# A minibinder against an ester cyclase from Muriicola

The surface that the binder covered on the Muriicola ester cyclase comprised a helix of mixed polar and nonpolar character, the short strand preceding it, and an acidic loop. The 80-residue minibinder met it mainly with its own strands, one helix and the adjoining loops.

Target sequence: MKRVTLQLMLILTLQLACESPKKSSFSGRSPGQELVLKYVDSGWNSSDIPVLRELLSDEYVRNLNGIQVVKGSVELEAYIQNYRRAFPDLTVTVDRWMESGDKVVAEWTFEGTNAGEFGEYVPTGKKARVSGVSIFLLNGDNKIDREDTYYNELYLLQQLGFSLIPPKLE

Starting binder: ELLRRFRFYNAEVELSRERDPEGRRFYRLRIRFLDENGEVRFTIVMRLYYEEPDTDELQDEAVEEGFRELGLDPSELEEL

Computed backbone of the complex, before any changes:
Amino acid sequence: MKRVTLQLMLILTLQLACESPKKSSFSGRSPGQELVLKYVDSGWNSSDIPVLRELLSDEYVRNLNGIQVVKGSVELEAYIQNYRRAFPDLTVTVDRWMESGDKVVAEWTFEGTNAGEFGEYVPTGKKARVSGVSIFLLNGDNKIDREDTYYNELYLLQQLGFSLIPPKLE
Amino acid sequence: ELLRRFRFYNAEVELSRERDPEGRRFYRLRIRFLDENGEVRFTIVMRLYYEEPDTDELQDEAVEEGFRELGLDPSELEEL
């Protein structure tokens, strides 16, 4: 009787674990989520460069929409400052989280006013709001090895007043 | 007008002199970060407006200011 009850409890425990809802980002952040929030806050929402540097491994790379754009912390610092110059009031908010193993997925929203120069273009004064997803690969030392970022760049540029020129057809 | 060229680690740096449509003078600082094949991974472009006479000293100050605004160490520049 007791051995059958124990086996049934184990089966029920496994069944309940298998039917548990997907882990969601909510109260009580994991160490990986805290690392990513520190990255967002120290690099993007402020300019705390010494803190930012401590969060990145020597292997850090940033990919944007499948293309590597940044290699190493020196390049990342310049990359971020270029955006902060273009959008001095920028904010990045992490809206939702997912985790699996050494990966943290963050759904985020970027907001800012184009009050500074962005590349070769003068400030437009226009406000921008775009959402995206970043996949962070963390290493065993709780540092960021890679950031794969995905968002609609065309939608950002359209909010700044850029227009698509149709392809020329003869 | 291209004025000066530098190397900064894996990046090519150019300083040019230009005017905007209102006739205001500025230096354009262009930094091209390259991959191992010499292809551009990304580019940073800045305008550095000035009202002083264009001198070598002012150009040096513009490059240094642009680099410091990006958090980059201008002492690592090597002029080409």
């Amino acid at each position: 009787m007791k051995r059958v009850t124990l086996q049934l409890m184990l089966i029920l425990t496994l069944q309940l674990a298998c039917e548990s809802p997907k882990k969601s980002s909510f109260s009580g952040r994991s160490p990986g989520q805290e690392l990513v929030l520190k990255y967002v806050d120290s690099g993007w929402n402020s300019s705390d460069i010494p803190v930012l540097r401590e969060l990145l491994s020597d292997e850090y790379v940033r990919n944007l929409n499948g293309i590597q754009v940044v290699k190493g912390s020196v390049e990342l610092e310049a990359y971020i400052q270029n955006y902060r110059r273009a959008f001095p009031d920028l904010t990045v908010t992490v809206d939702r989280w997912m985790e699996s193993g050494d990966k943290v997925v963050a759904e985020w929203t970027f907001e800012g006013t184009n009050a500074g120069e962005f590349g070769e273009y003068v400030p437009t004064g226009k406000k921008a709001r775009v959402s995206g997803v970043s996949i962070f690969l963390l290493n065993g030392d709780n540092k960021i090895d890679r950031e794969d970022t995905y968002y609609n760049e065309l939608y950002l540029l359209q909010q700044l007043g850029f227009s698509l020129i149709p392809p020329k057809l003869e | 007008e291209l004025l000066r060229r530098f190397r900064f680690y894996n990046a090519e740096v150019e300083l040019s002199r230009e005017r905007d449509p209102e006739g205001r003078r500025f230096y354009r600082l262009r930094i091209r970060f390259l991959d191992e094949n010499g292809e551009v991974r990304f580019t940073i472009v800045m305008r550095l407006y000035y009202e002083e006479p264009d001198t070598d000293e002012l150009q040096d100050e513009a490059v240094e200011e642009g680099f410091r605004e990006l958090g980059l160490d201008p002492s690592e520049l090597e002029e080409l």

All structures and effects on binding were computational predictions, and none was measured. Each round applied a set of swaps to the parent, the best design up to that point. Residues belong to the binder unless assigned to the target.

## The fourth strand and its neighbours

Round 1 combined Phe42Val and Glu69Asn. Phe42, on the fourth strand, had rested against the target's Val69, Val70, Glu75 and Tyr79, while Glu69, on the helix, formed a salt bridge with target Arg85. Of parent and variant, neither was predicted to be the better binder, and the parent was kept. Both new side chains only grazed the target, and the binder shifted, losing the bridge from Arg30 to target Glu120. New contacts from Phe33 to target Ala78, and from Arg41 to target Gln68 and Val70, may have compensated.

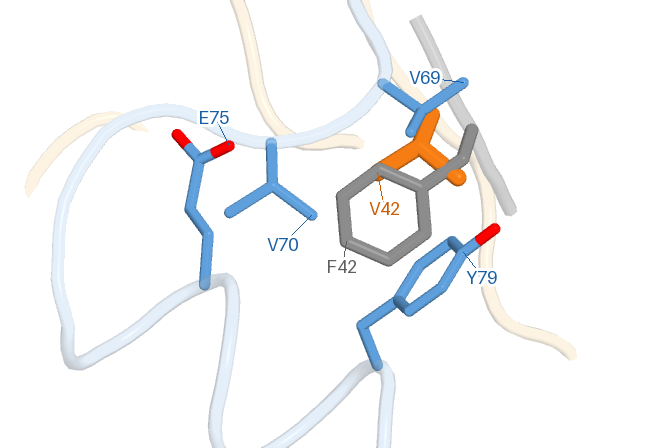
Phe42Val, with the old side chain in gray, the new one in orange, and target Val69, Val70, Glu75 and Tyr79 in blue. Each close-up shows one of several predicted models, with close polar atoms joined by dashes; the discussion ignores those that don't recur across predictions.

Round 2 made Ile44Arg and Arg47Gln on the same strand, where Ile44 had touched target Ala78 and Asn82, and Arg47 target Glu117. Incorporating them was predicted to reduce affinity sharply. No reliable bound arrangement emerged, possibly because a long, charged arginine fitted poorly against the small target alanine.

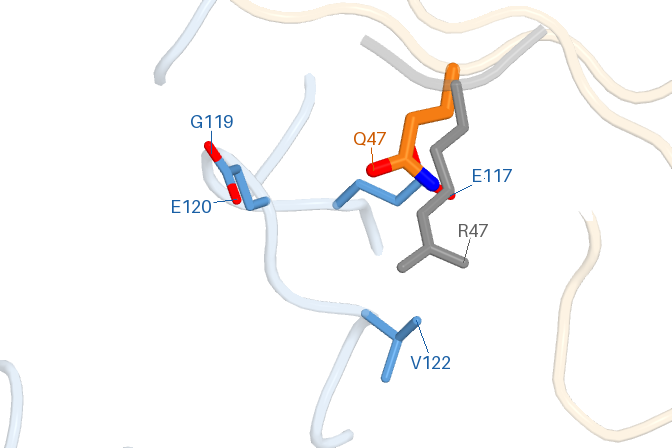
Arg47Gln, overlaid on the parent's pose, near target Glu117, Gly119, Glu120 and Val122.

Round 3 altered the binder by Arg41Val and Leu72Thr. Arg41 had hydrogen-bonded to the backbone of target Val69 and paired with target Glu75, while Leu72, in a loop, lay against target Ala78. The modelled grip was greatly loosened, and the binder could not be placed with confidence. Valine can make neither of arginine's polar interactions, although the lost leucine may also have mattered.

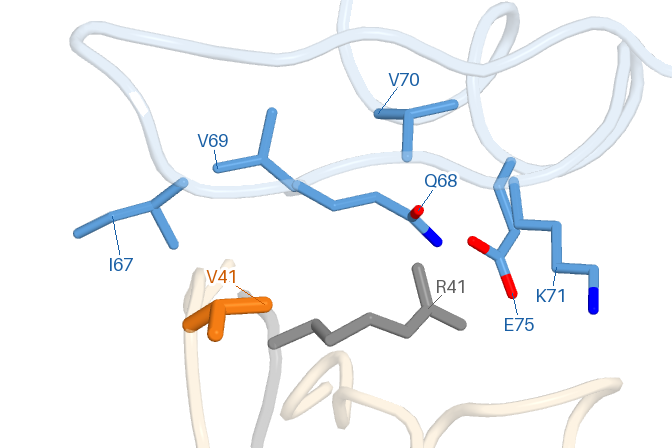
Arg41Val beside target Gln68, Val69, Val70, Lys71 and Glu75.

Round 4 introduced Arg30Lys, at the third strand's bridge to target Glu120, and Leu70Pro, at the helix's contact with target Ala78. With these swaps, engagement was expected to be severely impaired. The complex had no dependable geometry. Since lysine kept the charge, disruption of the helix by proline seemed the likelier cause.

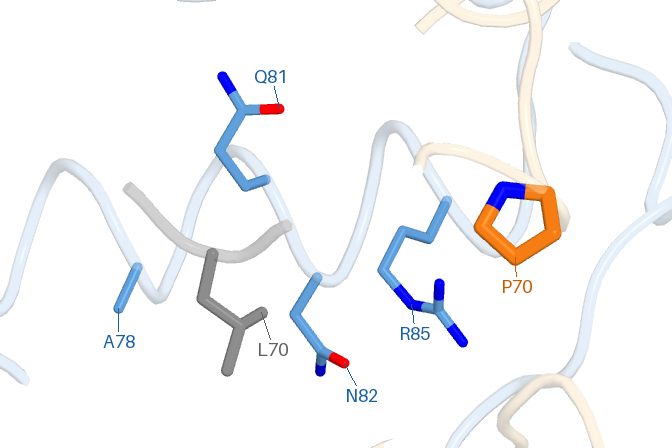
Leu70Pro, overlaid on the parent's pose, with target Ala78, Gln81, Asn82 and Arg85.

Round 5 paired Ile44Tyr with Met46Glu, replacing side chains that had met target Ala78 and Asn82, and target Arg85, respectively. Carrying both, the binder was predicted to bind far less well than the parent. Its position was unresolved, but tyrosine may have crowded the target helix, and glutamate may have been a poor substitute for methionine's nonpolar surface.

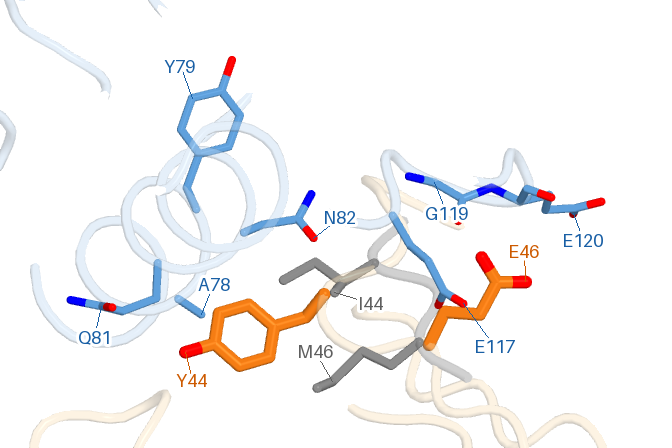
Ile44Tyr and Met46Glu, overlaid on the parent's pose, among target residues including Ala78, Asn82, Glu117 and Glu120.

Round 6 tested Asn10His and Val45Asn. Asn10 had hydrogen-bonded from a loop to target Glu75, and Val45, on the fourth strand, had lain against target Gly119 and Glu120. Of the two designs, the parent was by far the better predicted binder. The variant yielded no trustworthy complex, so contacts could not show which swap was responsible.

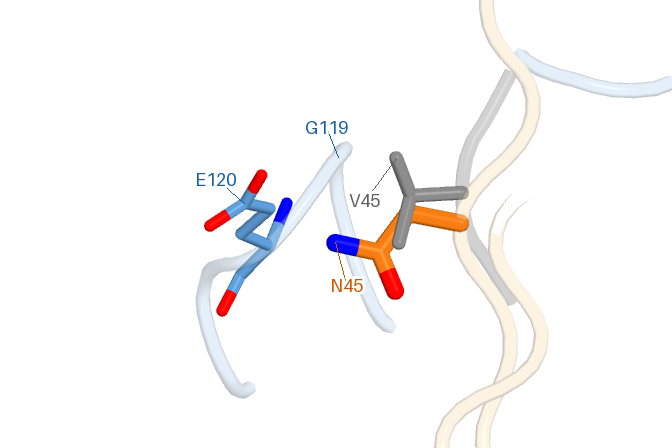
Val45Asn, overlaid on the parent's pose, beside target Gly119 and Glu120.

## Along the target helix

Round 7 placed Gly66Ala and Leu70Phe in the binder's helix. Gly66 had made no lasting contact, and Leu70 had reached only target Ala78. Incorporating the pair boosted predicted affinity, and the variant became the parent. Phe70 spread across target Ala78, Gln81, Asn82 and Arg85. Thr43 gained a backbone hydrogen bond with target Asn82, which Ile44 no longer touched, and Glu69 bonded to target Gln81. Broader packing by the ring, a helix steadied by alanine, or both could explain the gain.

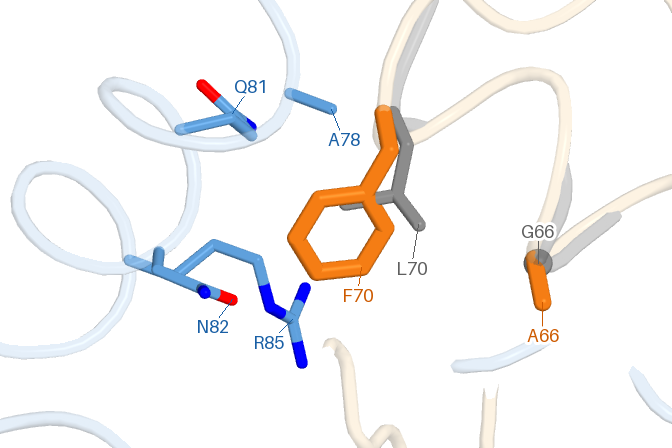
Leu70Phe and Gly66Ala, with the old binder laid onto the new pose, near target Ala78, Gln81, Asn82 and Arg85.

Round 8 brought Thr43Ile, at that backbone bond to target Asn82, and Glu52Arg, at a loop contact with target Met1. The computed grip was loosened. Ile43 merely brushed target Asn82, Arg52 found no stable partner, and the binder moved, shedding contacts from Arg41, Phe42 and Glu69. A backbone bond needs no particular side chain, so its loss probably reflected displacement of the strand.

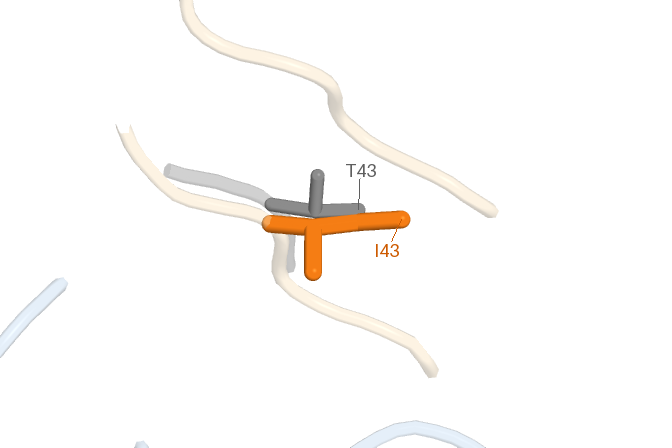
Thr43Ile, with no target residue near enough to be drawn.

Round 9 combined Phe8Tyr, on the first strand, with Gly71Ile, just beyond the helix. In this parent Phe8 had no persistent contact, and Gly71 only skimmed target Glu77. Once the binder took on these swaps, its expected engagement was enhanced, and both were carried forward. Ile71 nestled against target Ile49, Glu77 and Gln81, whereas Tyr8 scarcely reached target Val74. Asn10 regained its bond to target Glu75, Arg41 traded contacts along the target strand, and Phe42 drew away from target Val69. Added nonpolar packing at position 71 offered the simplest explanation, though it was not tested alone.

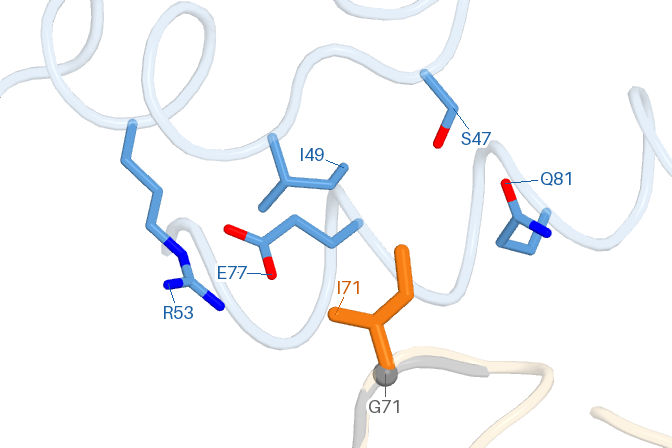
Gly71Ile with target Ser47, Ile49, Arg53, Glu77 and Gln81.

## The acidic loop and flanking charges

Round 10 made Tyr9Arg, Val45Ser and Phe70Leu. Tyr9, in a loop, had lacked a steady partner, Val45 had touched target Gly119 and Glu120, and Phe70 had covered the target helix from Ala78 to Arg85. Carrying all three, the binder was improved in predicted binding and became the parent.

Arg9 lay against target Val74, Ser45 hydrogen-bonded to target Glu120, and Arg28 formed a salt bridge with target Glu117. Arg41 recovered its bond to the backbone of target Val69, while Leu70 again touched only target Ala78. Better polar pairing with the acidic loop plausibly outweighed any packing lost with the ring.

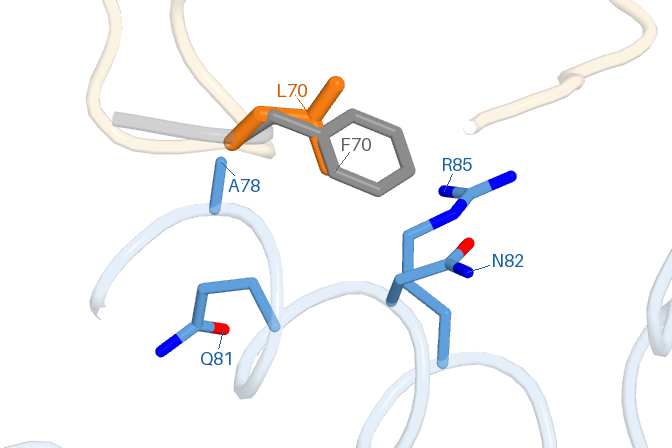
Phe70Leu opposite target Ala78, Gln81, Asn82 and Arg85.

Round 11 applied Arg30Glu and the loop swap Glu36Asp to residues that had bridged to target Glu120 and Lys71, respectively. Of parent and variant, the parent was predicted to bind much better. Both bridges vanished, as did the Arg28 bridge and the Ser45 hydrogen bond. Glu30 was probably repelled by the acidic loop, and aspartate may have been too short to reach the target lysine.

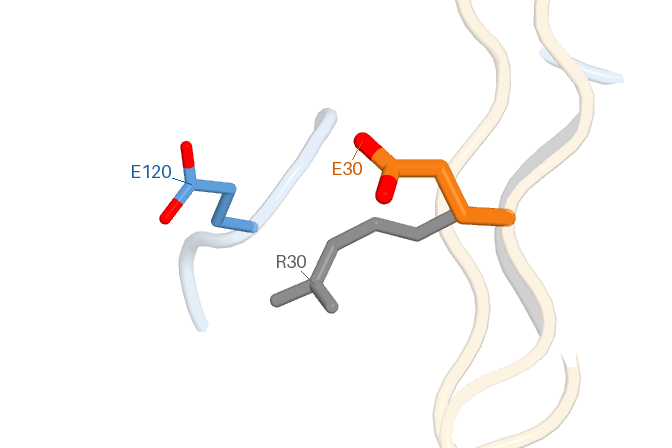
Arg30Glu with target Glu120.

Round 12 joined Arg9Gln to Glu69Leu, where the old residues had touched target Val74 and paired with target Arg85. Incorporating them reduced computed affinity. Gln9 held no regular contact, Leu69 only grazed target Gln81, and Asn10 lost its hydrogen bond. Because removal of Glu69 had been tolerated in round 1, the changes around position 9 may have mattered more, although the backgrounds differed.

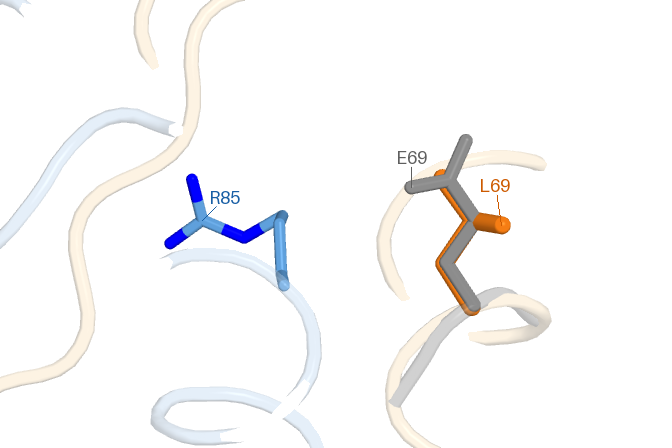
Glu69Leu with target Arg85.

Round 13 altered the binder by Arg9Asn and Arg28Glu. Arg9 had met target Val74, while Arg28, on the third strand, had bridged to target Glu117 and leaned on target Glu120. The predicted grip was much weakened, and no convincing placement was found. Repulsion between Glu28 and the acidic loop was a likely contributor.

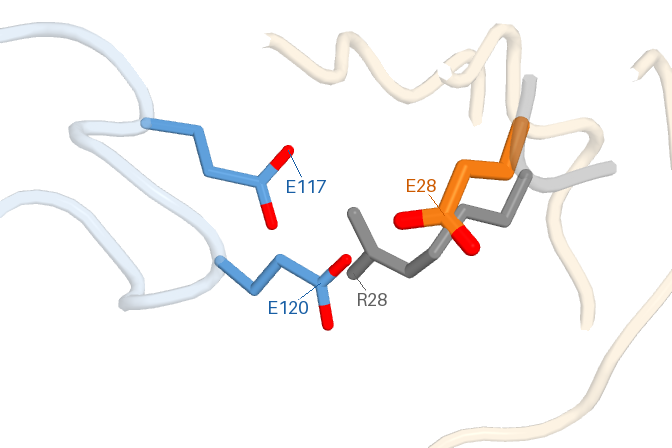
Arg28Glu, overlaid on the parent's pose, near target Glu117 and Glu120.

## The target strand and adjoining helix face

Round 14 combined Tyr8Glu, Arg9Lys and Phe42Leu. Arg9 and, faintly, Tyr8 had touched target Val74, while Phe42 had sat among target Val69, Val70, Glu75 and Tyr79. With these swaps, engagement was expected to be heavily impaired. Positions 8 and 9 disengaged, and Leu42 retained only target Glu75 and Tyr79. The binder shifted, gaining contacts at Arg30 and Thr43 but losing polar links from Asn10, Arg41 and Glu69. Since valine had been tolerated at position 42, losing the ring was probably not the whole explanation.

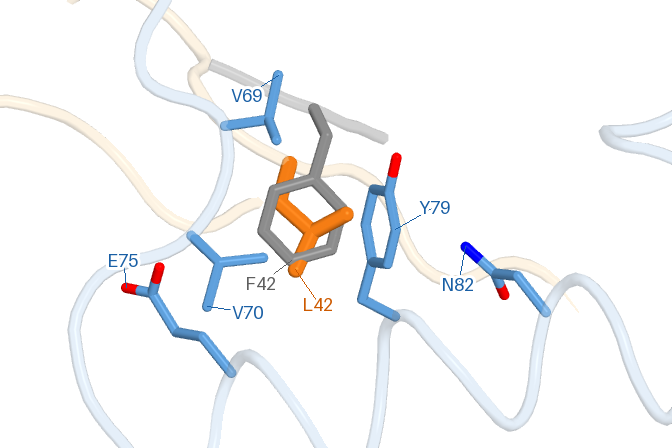
Phe42Leu among target Val69, Val70, Glu75, Tyr79 and Asn82.

Round 15 exchanged isomers through Ile44Leu and Leu70Ile. Both old residues had touched target Ala78, and Ile44 also target Asn82. Carrying the pair, the binder fell far below the parent in predicted binding. Leu44 kept the same partners, Ile70 made only glancing contacts, and Arg41 came close to the like-charged target Lys71. Isoleucine's branching near the backbone may have suited the helix less well, but the contacts did not fully explain so large a loss.

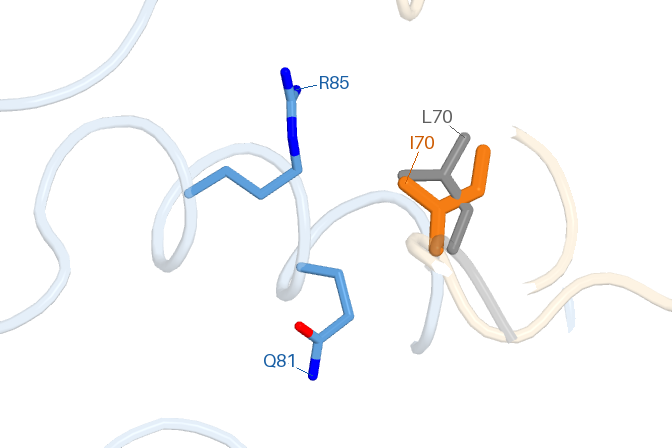
Leu70Ile, with the old binder laid onto the new pose, near target Gln81 and Arg85.

Round 16 introduced Glu36Pro and Arg41Leu. Glu36 had paired with target Lys71, and Arg41 had engaged target Val69, Lys71 and Glu75. Of the two designs, the parent was much the stronger predicted binder. As in round 3, the variant could not be reliably positioned, suggesting again that a nonpolar side chain could not stand in for Arg41, though proline may also have distorted its loop.

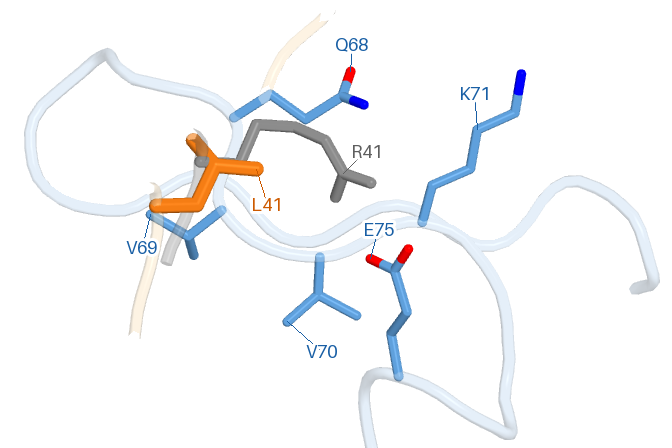
Arg41Leu beside target Gln68, Val69, Val70, Lys71 and Glu75.

## The interface as a whole

The best design was that of round 10, which was predicted to bind far better than the start, through a confidently modelled interface. It carried Phe8Tyr, Tyr9Arg, Val45Ser, Gly66Ala and Gly71Ile, with leucine restored at position 70.

Final binder: ELLRRFRYRNAEVELSRERDPEGRRFYRLRIRFLDENGEVRFTISMRLYYEEPDTDELQDEAVEEAFRELILDPSELEEL

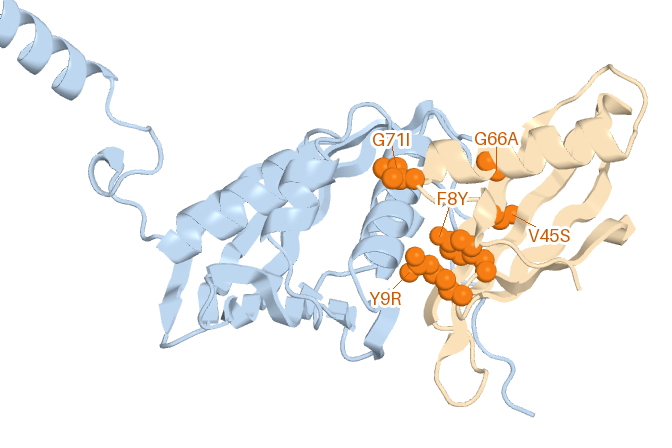
The final complex, with the target in pale blue, the binder in pale orange, and side chains differing from the start as orange spheres.

Because swaps were always made together, the preferences of single positions remained inferences. Along the target helix, the predictions favored nonpolar side chains of fitting shape: Ile44, Leu70 and Leu72 around target Ala78, Met46 against target Arg85, and Ile71 extending to target Ile49. Position 70 also accepted phenylalanine. Phe42 and the Glu69 salt bridge persisted, although they appeared replaceable in the starting design.

Around this patch, the predictions favored complementary polar groups. Arg28, Arg30, Arg47 and a small hydrogen-bonding Ser45 faced the target's acidic loop. Arg41 linked the target strand to target Glu75, supported by Asn10 and by Glu36 opposite target Lys71, while Arg9 covered target Val74. The predictions disfavored designs with acidic residues facing the acidic loop, nonpolar replacements for Arg41, proline or isoleucine at position 70, or arginine, tyrosine or even leucine in place of Ile44.